Nanobody design against Trichuris major sperm protein

Target, Trichuris major sperm protein: MAAQDEVKTQPDKRFSFNAPYSKDQVYAIRLTDDGPKPVMWTIQSTAPDRIKFSAENGYLPPTESTNVTVTLNPFEFKDGLNDRFNIEWINVPDDGPKAFDMEYMQKCDVIKKKVITIHYNL

Starting nanobody, numbered sequentially along its chain: QVKLQQSGGGLVQPGGSLRLSCAASESITNVEQWGWYRQAPGNQRELVATIAGDGIINYADSVKGRFTISRDNAKNTVYLQMNNLEPGDTAVYYCNLELIVTDTHIDTYWGQGTQVTVSS

Modelled complex:
Amino acid sequence: MAAQDEVKTQPDKRFSFNAPYSKDQVYAIRLTDDGPKPVMWTIQSTAPDRIKFSAENGYLPPTESTNVTVTLNPFEFKDGLNDRFNIEWINVPDDGPKAFDMEYMQKCDVIKKKVITIHYNL
Amino acid sequence: QVKLQQSGGGLVQPGGSLRLSCAASESITNVEQWGWYRQAPGNQRELVATIAGDGIINYADSVKGRFTISRDNAKNTVYLQMNNLEPGDTAVYYCNLELIVTDTHIDTYWGQGTQVTVSS
């Protein structure tokens, strides 16, 4: 069948922040390795000046989960923002690294990517 | 499954030109974006140019006016025409292909790298 998604996220497709945008807001994304192999992962946003993560990368054994804290710093909200989270990962083979390794990940010819859209509630 | 094969690098004098090519091993219909990146020793990989599936092109400021990205969809190939090369353009150049899988998922492919050296 279609390839099974090895990294599951909560929320799945859409992440919401809430008005007002005058103070820090703190939330989390939960990442789960739903496949049979370990996963190396990274997370980034399209707004790094105001969105911070407690960890920007990591290593997940099969079936394990981690929560990544997401902090939104105060900013001047304007309508029409089109922000996203980009989560990238690879499956780690049995003879591969046992921790996150950026150079290893950059040498892979295929990297999986999941896009989560950001919604700013008014 | 999809493999990217790069060609066209080499040694060139300052002011010279090179054309890089990157061909996908299969016919491609679901392109999000083609891209060229480069990495000099001791530096992080940096974006050079992109061309989106809808044809929108972007360039890094350092190469605008000198480099041109183009594609040939019939050949599943992206090109980088590099003119007026400078020593600062010396790097390994990587092609990148992003393919749409679902509304939220993209598969990202990287070529093996091609050395470009600008030196007298």

All structures and outcomes here are a model's predictions, plausible but untested by experiment.

1. Problem: Is the starting binder, our baseline, predicted to bind better with its CDR3 threonine 104 changed to serine? Solution: No, far worse. Thr104 rests against target Lys13 and forms a backbone hydrogen bond with target Val115. Serine yields no reliable pose, suggesting that threonine's methyl group supports packing or strand shape.

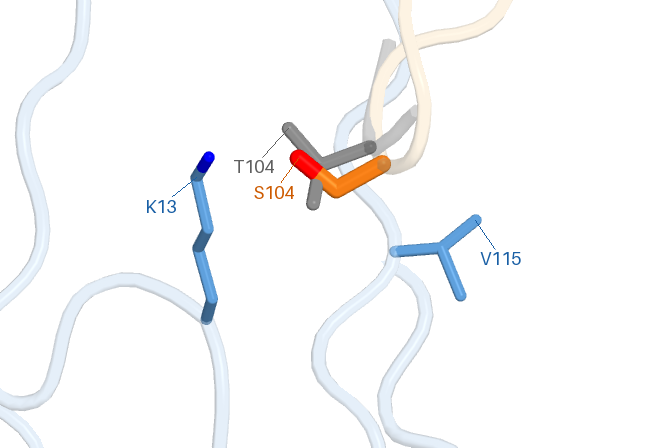
Threonine 104 to serine near target Lys13 and Val115, with the old side chain gray, the new one orange and target residues blue. Dashes in these pictures mark polar contacts in a single prediction; only those that persist from model to model count as bonds in the text.

2. Problem: Does swapping CDR3 aspartate 103 to asparagine hurt predicted binding? Solution: Yes, badly. Asp103 forms a salt bridge with target Lys13. Asparagine is similar in shape but neutral, and the model cannot confidently place this variant, so the charge probably matters.

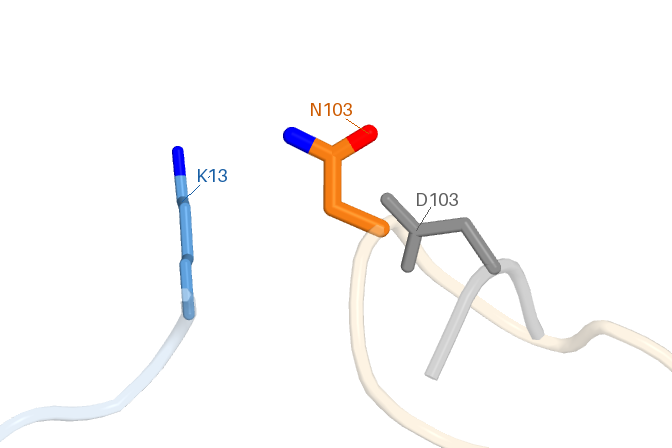
Aspartate 103 to asparagine, beside target Lys13.

3. Problem: With CDR3 isoleucine 106 changed to alanine, is predicted binding stronger or weaker? Solution: Much weaker. Ile106 lies against target Lys113, and their backbones share a hydrogen bond. Alanine leaves the pose uncertain, perhaps because it covers less surface and favors an extended strand less.

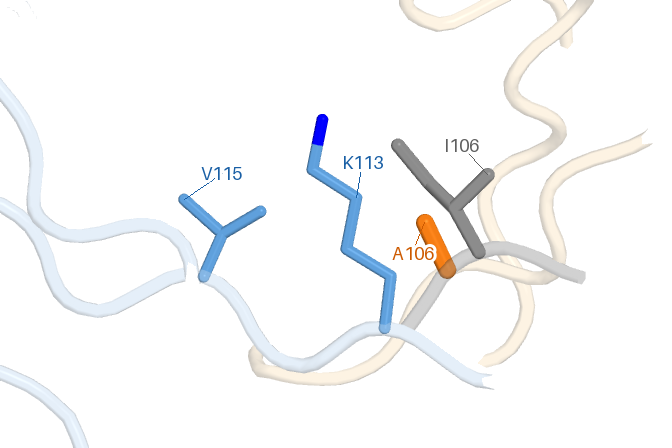
Isoleucine 106 to alanine, near target Lys113 and Val115.

4. Problem: Is swapping CDR3 threonine 108 to tryptophan predicted to be better, worse or the same as the baseline? Solution: Far worse. Thr108 meets target Ile111 through packing and a backbone hydrogen bond. No dependable complex emerges with tryptophan, whose double ring may be too bulky.

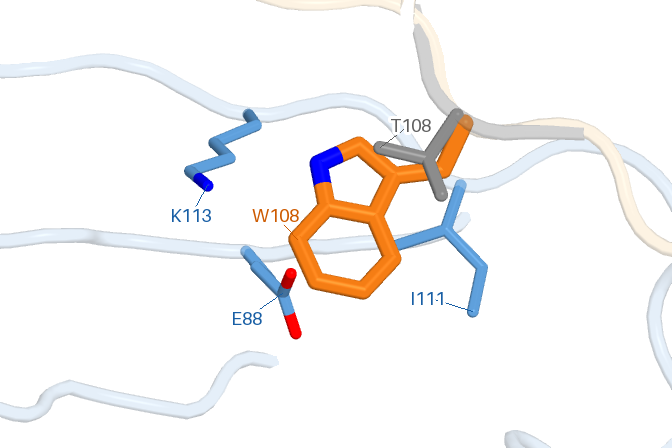
Threonine 108 to tryptophan, overlaid on the baseline pose near target Glu88, Ile111 and Lys113.

5. Problem: Should the binder bind better with CDR3 tyrosine 109 changed to threonine? Solution: No, the prediction is far worse. Tyr109 leans on target Val110. The shorter threonine probably cannot replace the ring's hydrophobic cover, and no convincing pose appears.

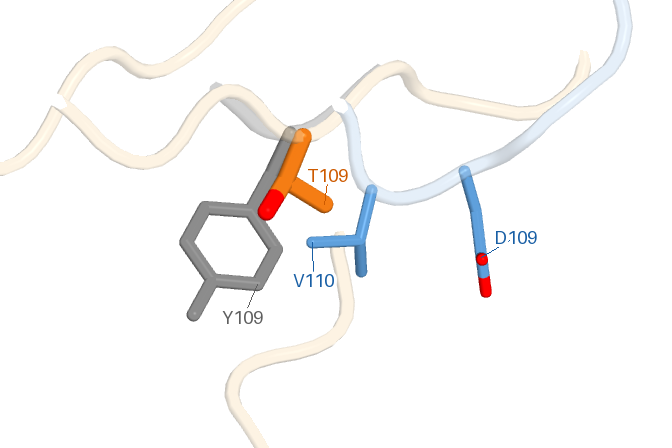
Tyrosine 109 to threonine, overlaid on the baseline pose near target Asp109 and Val110.

6. Problem: Does swapping the binder's threonine 108 to tyrosine hurt modelled binding? Solution: Yes, severely. The threonine's fit against target Ile111 gives way to an unreliable pose. As with tryptophan, a large ring seems unsuited to this spot.

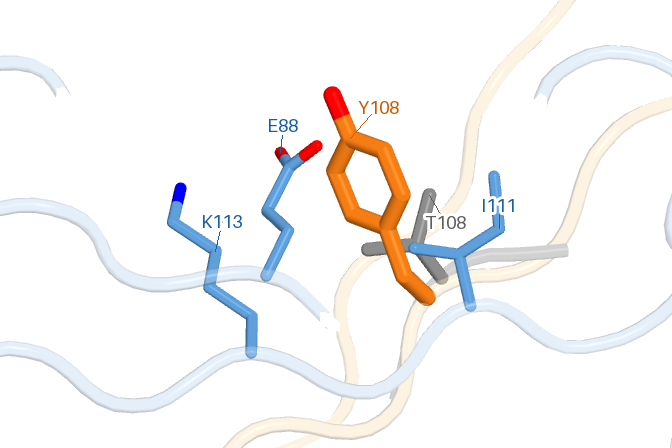
Threonine 108 to tyrosine, near target Glu88, Ile111 and Lys113.

7. Problem: Stronger or weaker: which describes predicted binding after swapping CDR3 histidine 105 to lysine? Solution: Weaker, by far. His105 hydrogen-bonds to target Asp5 and touches both it and target Lys114. Lysine gives no trustworthy pose, possibly because it trades a flat ring for a positive charge near target lysines.

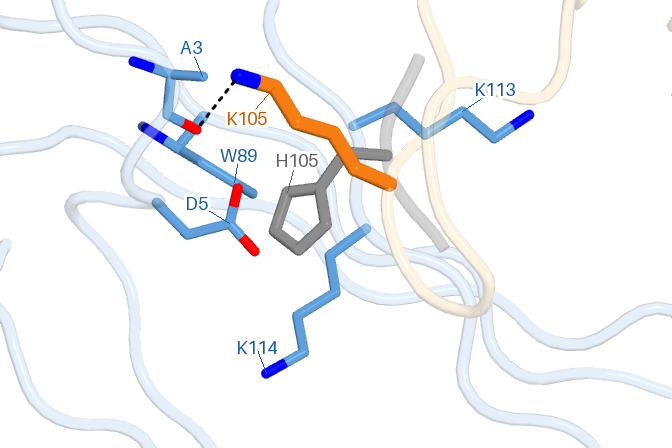
Histidine 105 to lysine, near target Ala3, Asp5, Trp89, Lys113 and Lys114.

8. Problem: Does swapping the binder's threonine 108 to isoleucine leave predicted binding better, worse or the same? Solution: Better. Isoleucine keeps the backbone bond and packing with target Ile111, and also reaches target Glu88 and Lys113. It branches like threonine but offers more nonpolar surface, which probably suits these side chains' hydrocarbon portions. This design becomes the baseline.

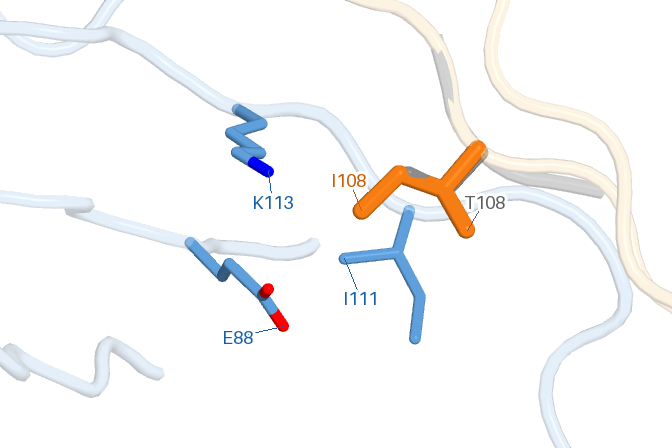
Threonine 108 to isoleucine, near target Glu88, Ile111 and Lys113.

9. Problem: Is the binder expected to bind better with its isoleucine 106 changed to valine? Solution: No, worse. Valine retains both the backbone bond and the packing with target Lys113, so the contacts do not explain the drop. The baseline keeps Ile106.

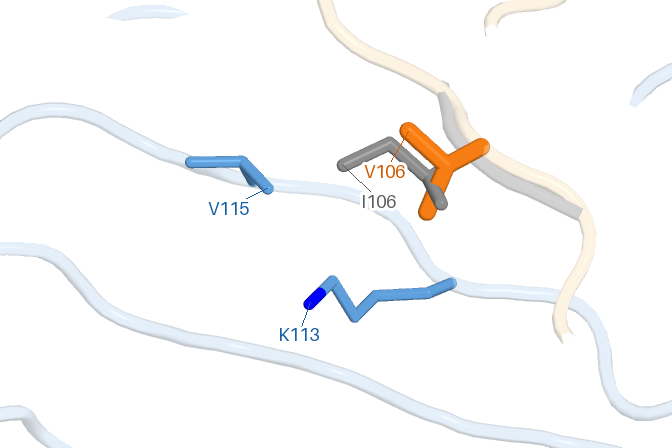
Isoleucine 106 to valine, near target Lys113 and Val115.

10. Problem: Does swapping the binder's aspartate 103 to arginine hurt computed binding? Solution: Yes, greatly. A positive side chain replaces the salt-bridge partner of target Lys13, and the model finds no firm placement. Together with asparagine, this points to a need for negative charge.

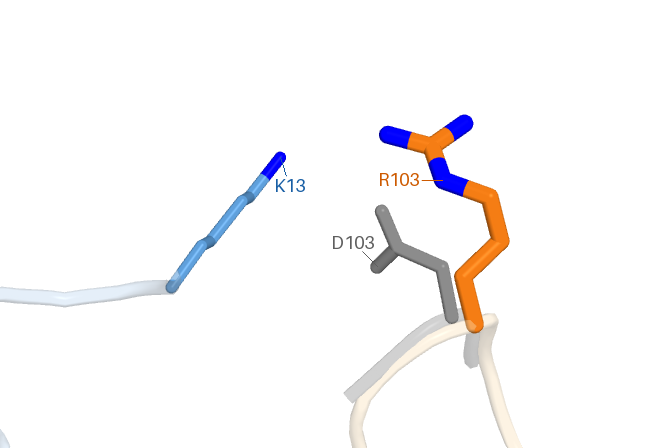
Aspartate 103 to arginine, beside target Lys13.

11. Problem: Is predicted binding stronger or weaker after swapping the binder's histidine 105 to isoleucine and isoleucine 108 to glutamate? Solution: Much weaker. His105 touches only target Lys114 in this baseline, while Ile105 adds target Asp5 and Trp89. Glu108 keeps the Ile111 contacts and gains a salt bridge with target Lys113, but sits near the negative target Glu88. Repulsion may contribute, though neither swap is tested alone.

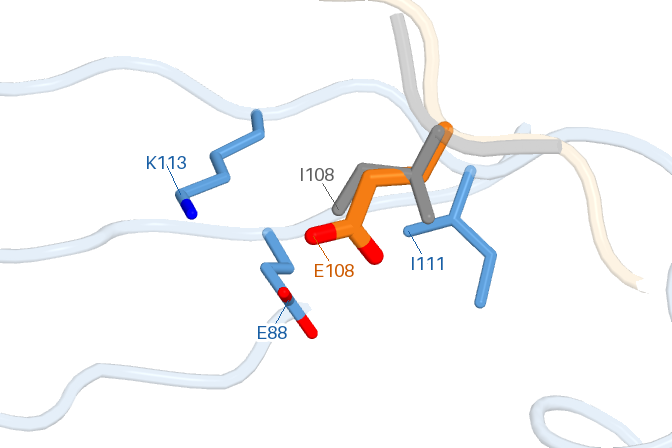
Isoleucine 108 to glutamate, near target Glu88, Ile111 and Lys113.

12. Problem: With CDR3 aspartate 107 changed to leucine and isoleucine 108 to valine, is predicted binding better, worse or the same? Solution: Better. Leu107 gives up aspartate's salt bridge and packing with target Lys112, touching target Met1 and Gln4 instead. Val108 keeps target Ile111 and Lys113 but no longer reaches Glu88. Elsewhere, binder Glu32 gains a salt bridge with target Arg84, and binder Glu98 nears the like-charged target Glu88. Neither swap can be credited alone, and both enter the baseline.

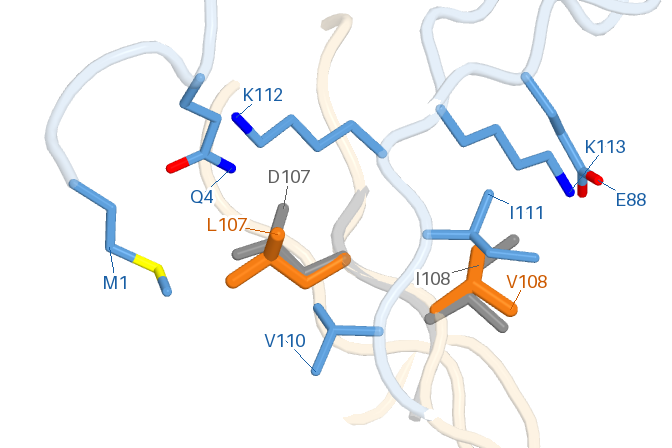
Aspartate 107 to leucine and isoleucine 108 to valine, near target Met1, Gln4, Glu88 and Val110 through Lys113.

13. Problem: Is the binder predicted to bind better with CDR1 glutamate 32 changed to tyrosine? Solution: No, worse. Tyrosine trades the salt bridge with target Arg84 for contact with target Val115, which apparently does not compensate.

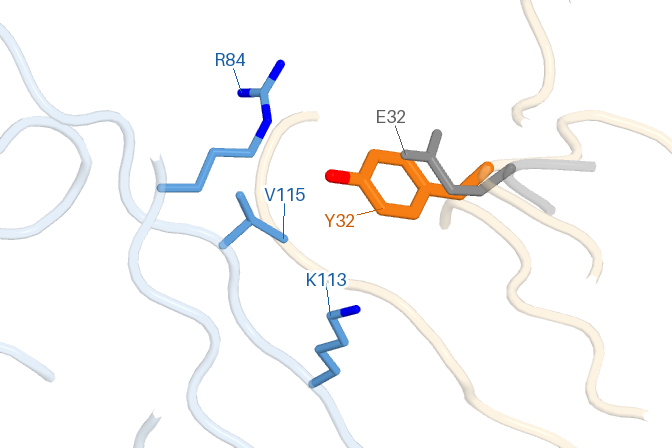
Glutamate 32 to tyrosine, near target Arg84, Lys113 and Val115.

14. Problem: Does swapping CDR3 glutamate 98 to lysine hurt predicted binding? Solution: Yes, substantially. Glu98 forms a salt bridge with target Lys113 despite lying near target Glu88. Lys98 pairs with Glu88 and touches target Ile111, but the binder adopts a different pose. The Lys113 bridge may help hold the original arrangement.

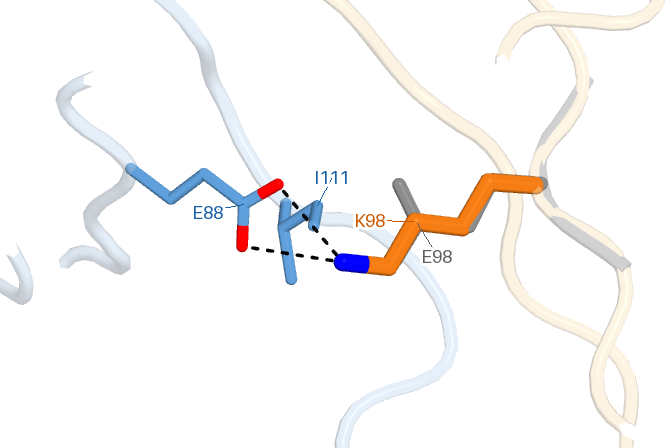
Glutamate 98 to lysine, with the designs superimposed near target Glu88 and Ile111.

15. Problem: Which word fits modelled binding after swapping the binder's histidine 105 to phenylalanine, stronger or weaker? Solution: Stronger. Phenylalanine loses histidine's hydrogen bond to target Asp5 and contact with Lys114, but nestles among target Ala3, Gln4, Asp5, Trp89 and Lys112. The nonpolar ring probably fills this patch better. Binder Glu32 loses its Arg84 bridge, while binder Glu98 no longer crowds Glu88. Phe105 joins the baseline.

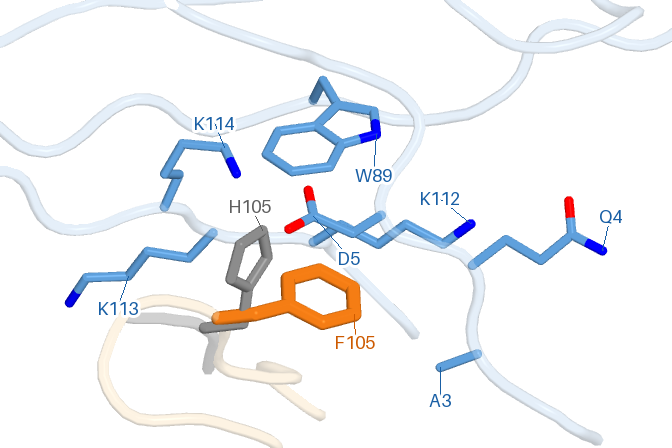
Histidine 105 to phenylalanine, near target Ala3, Gln4, Asp5, Trp89 and Lys112 through Lys114.

16. Problem: Is swapping the binder's isoleucine 106 to aspartate predicted to be better, worse or the same as the baseline? Solution: Far worse. The backbone bond with target Lys113 survives, but neighboring contacts shift. Binder Thr104 loses target Lys13 and Val115 and hydrogen-bonds to Asp5, binder Leu107 moves from target Ala3 to Val110, and binder Glu98 now also presses against Lys113. Aspartate favors strands poorly and may unsettle this stretch.

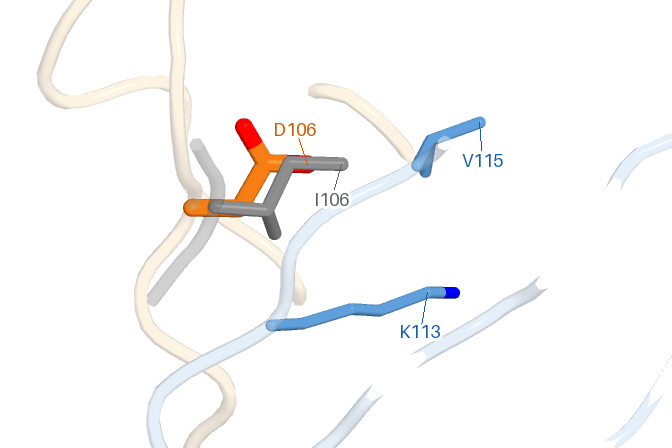
Isoleucine 106 to aspartate, near target Lys113 and Val115.

The best overall is design 15, which carries Phe105, Leu107 and Val108. Its modelled interface is confident, and its predicted binding is far better than the starting binder's.

Final sequence: QVKLQQSGGGLVQPGGSLRLSCAASESITNVEQWGWYRQAPGNQRELVATIAGDGIINYADSVKGRFTISRDNAKNTVYLQMNNLEPGDTAVYYCNLELIVTDTFILVYWGQGTQVTVSS

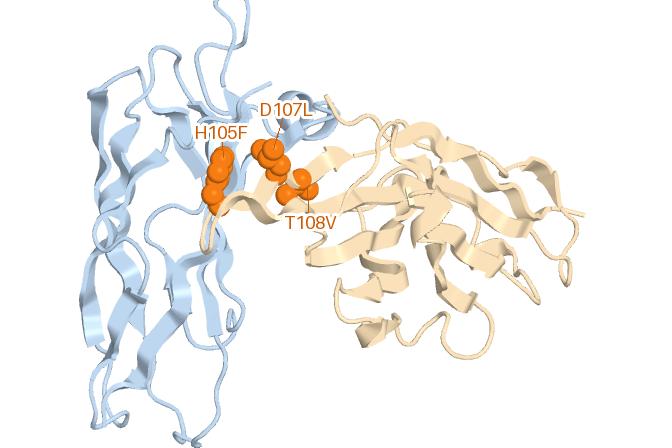
The final complex, with the target pale blue, the binder pale orange and the changed side chains as orange spheres.

The predictions favor a binder that runs alongside the target's Asp109 to Val115 stretch. Binder Thr104, Ile106, Val108 and framework Trp110 make backbone hydrogen bonds with target Val115, Lys113, Ile111 and Asp109, respectively. Around these, binder Asp103 and Glu98 supply negative charges for target Lys13 and Lys113, and framework Lys3 pairs with target Asp109.

Among the side chains tried, the model prefers threonine at binder position 104, phenylalanine at 105 against target Trp89, isoleucine at 106 and tyrosine at 109 over target Val110. Position 108 suits a branched, nonpolar residue: isoleucine, or valine together with Leu107. The predictions argue against large rings at 108, lysine at 105, smaller or acidic residues at 106, trimming 104 or 109, and removing or reversing the charge at 103 or reversing it at 98.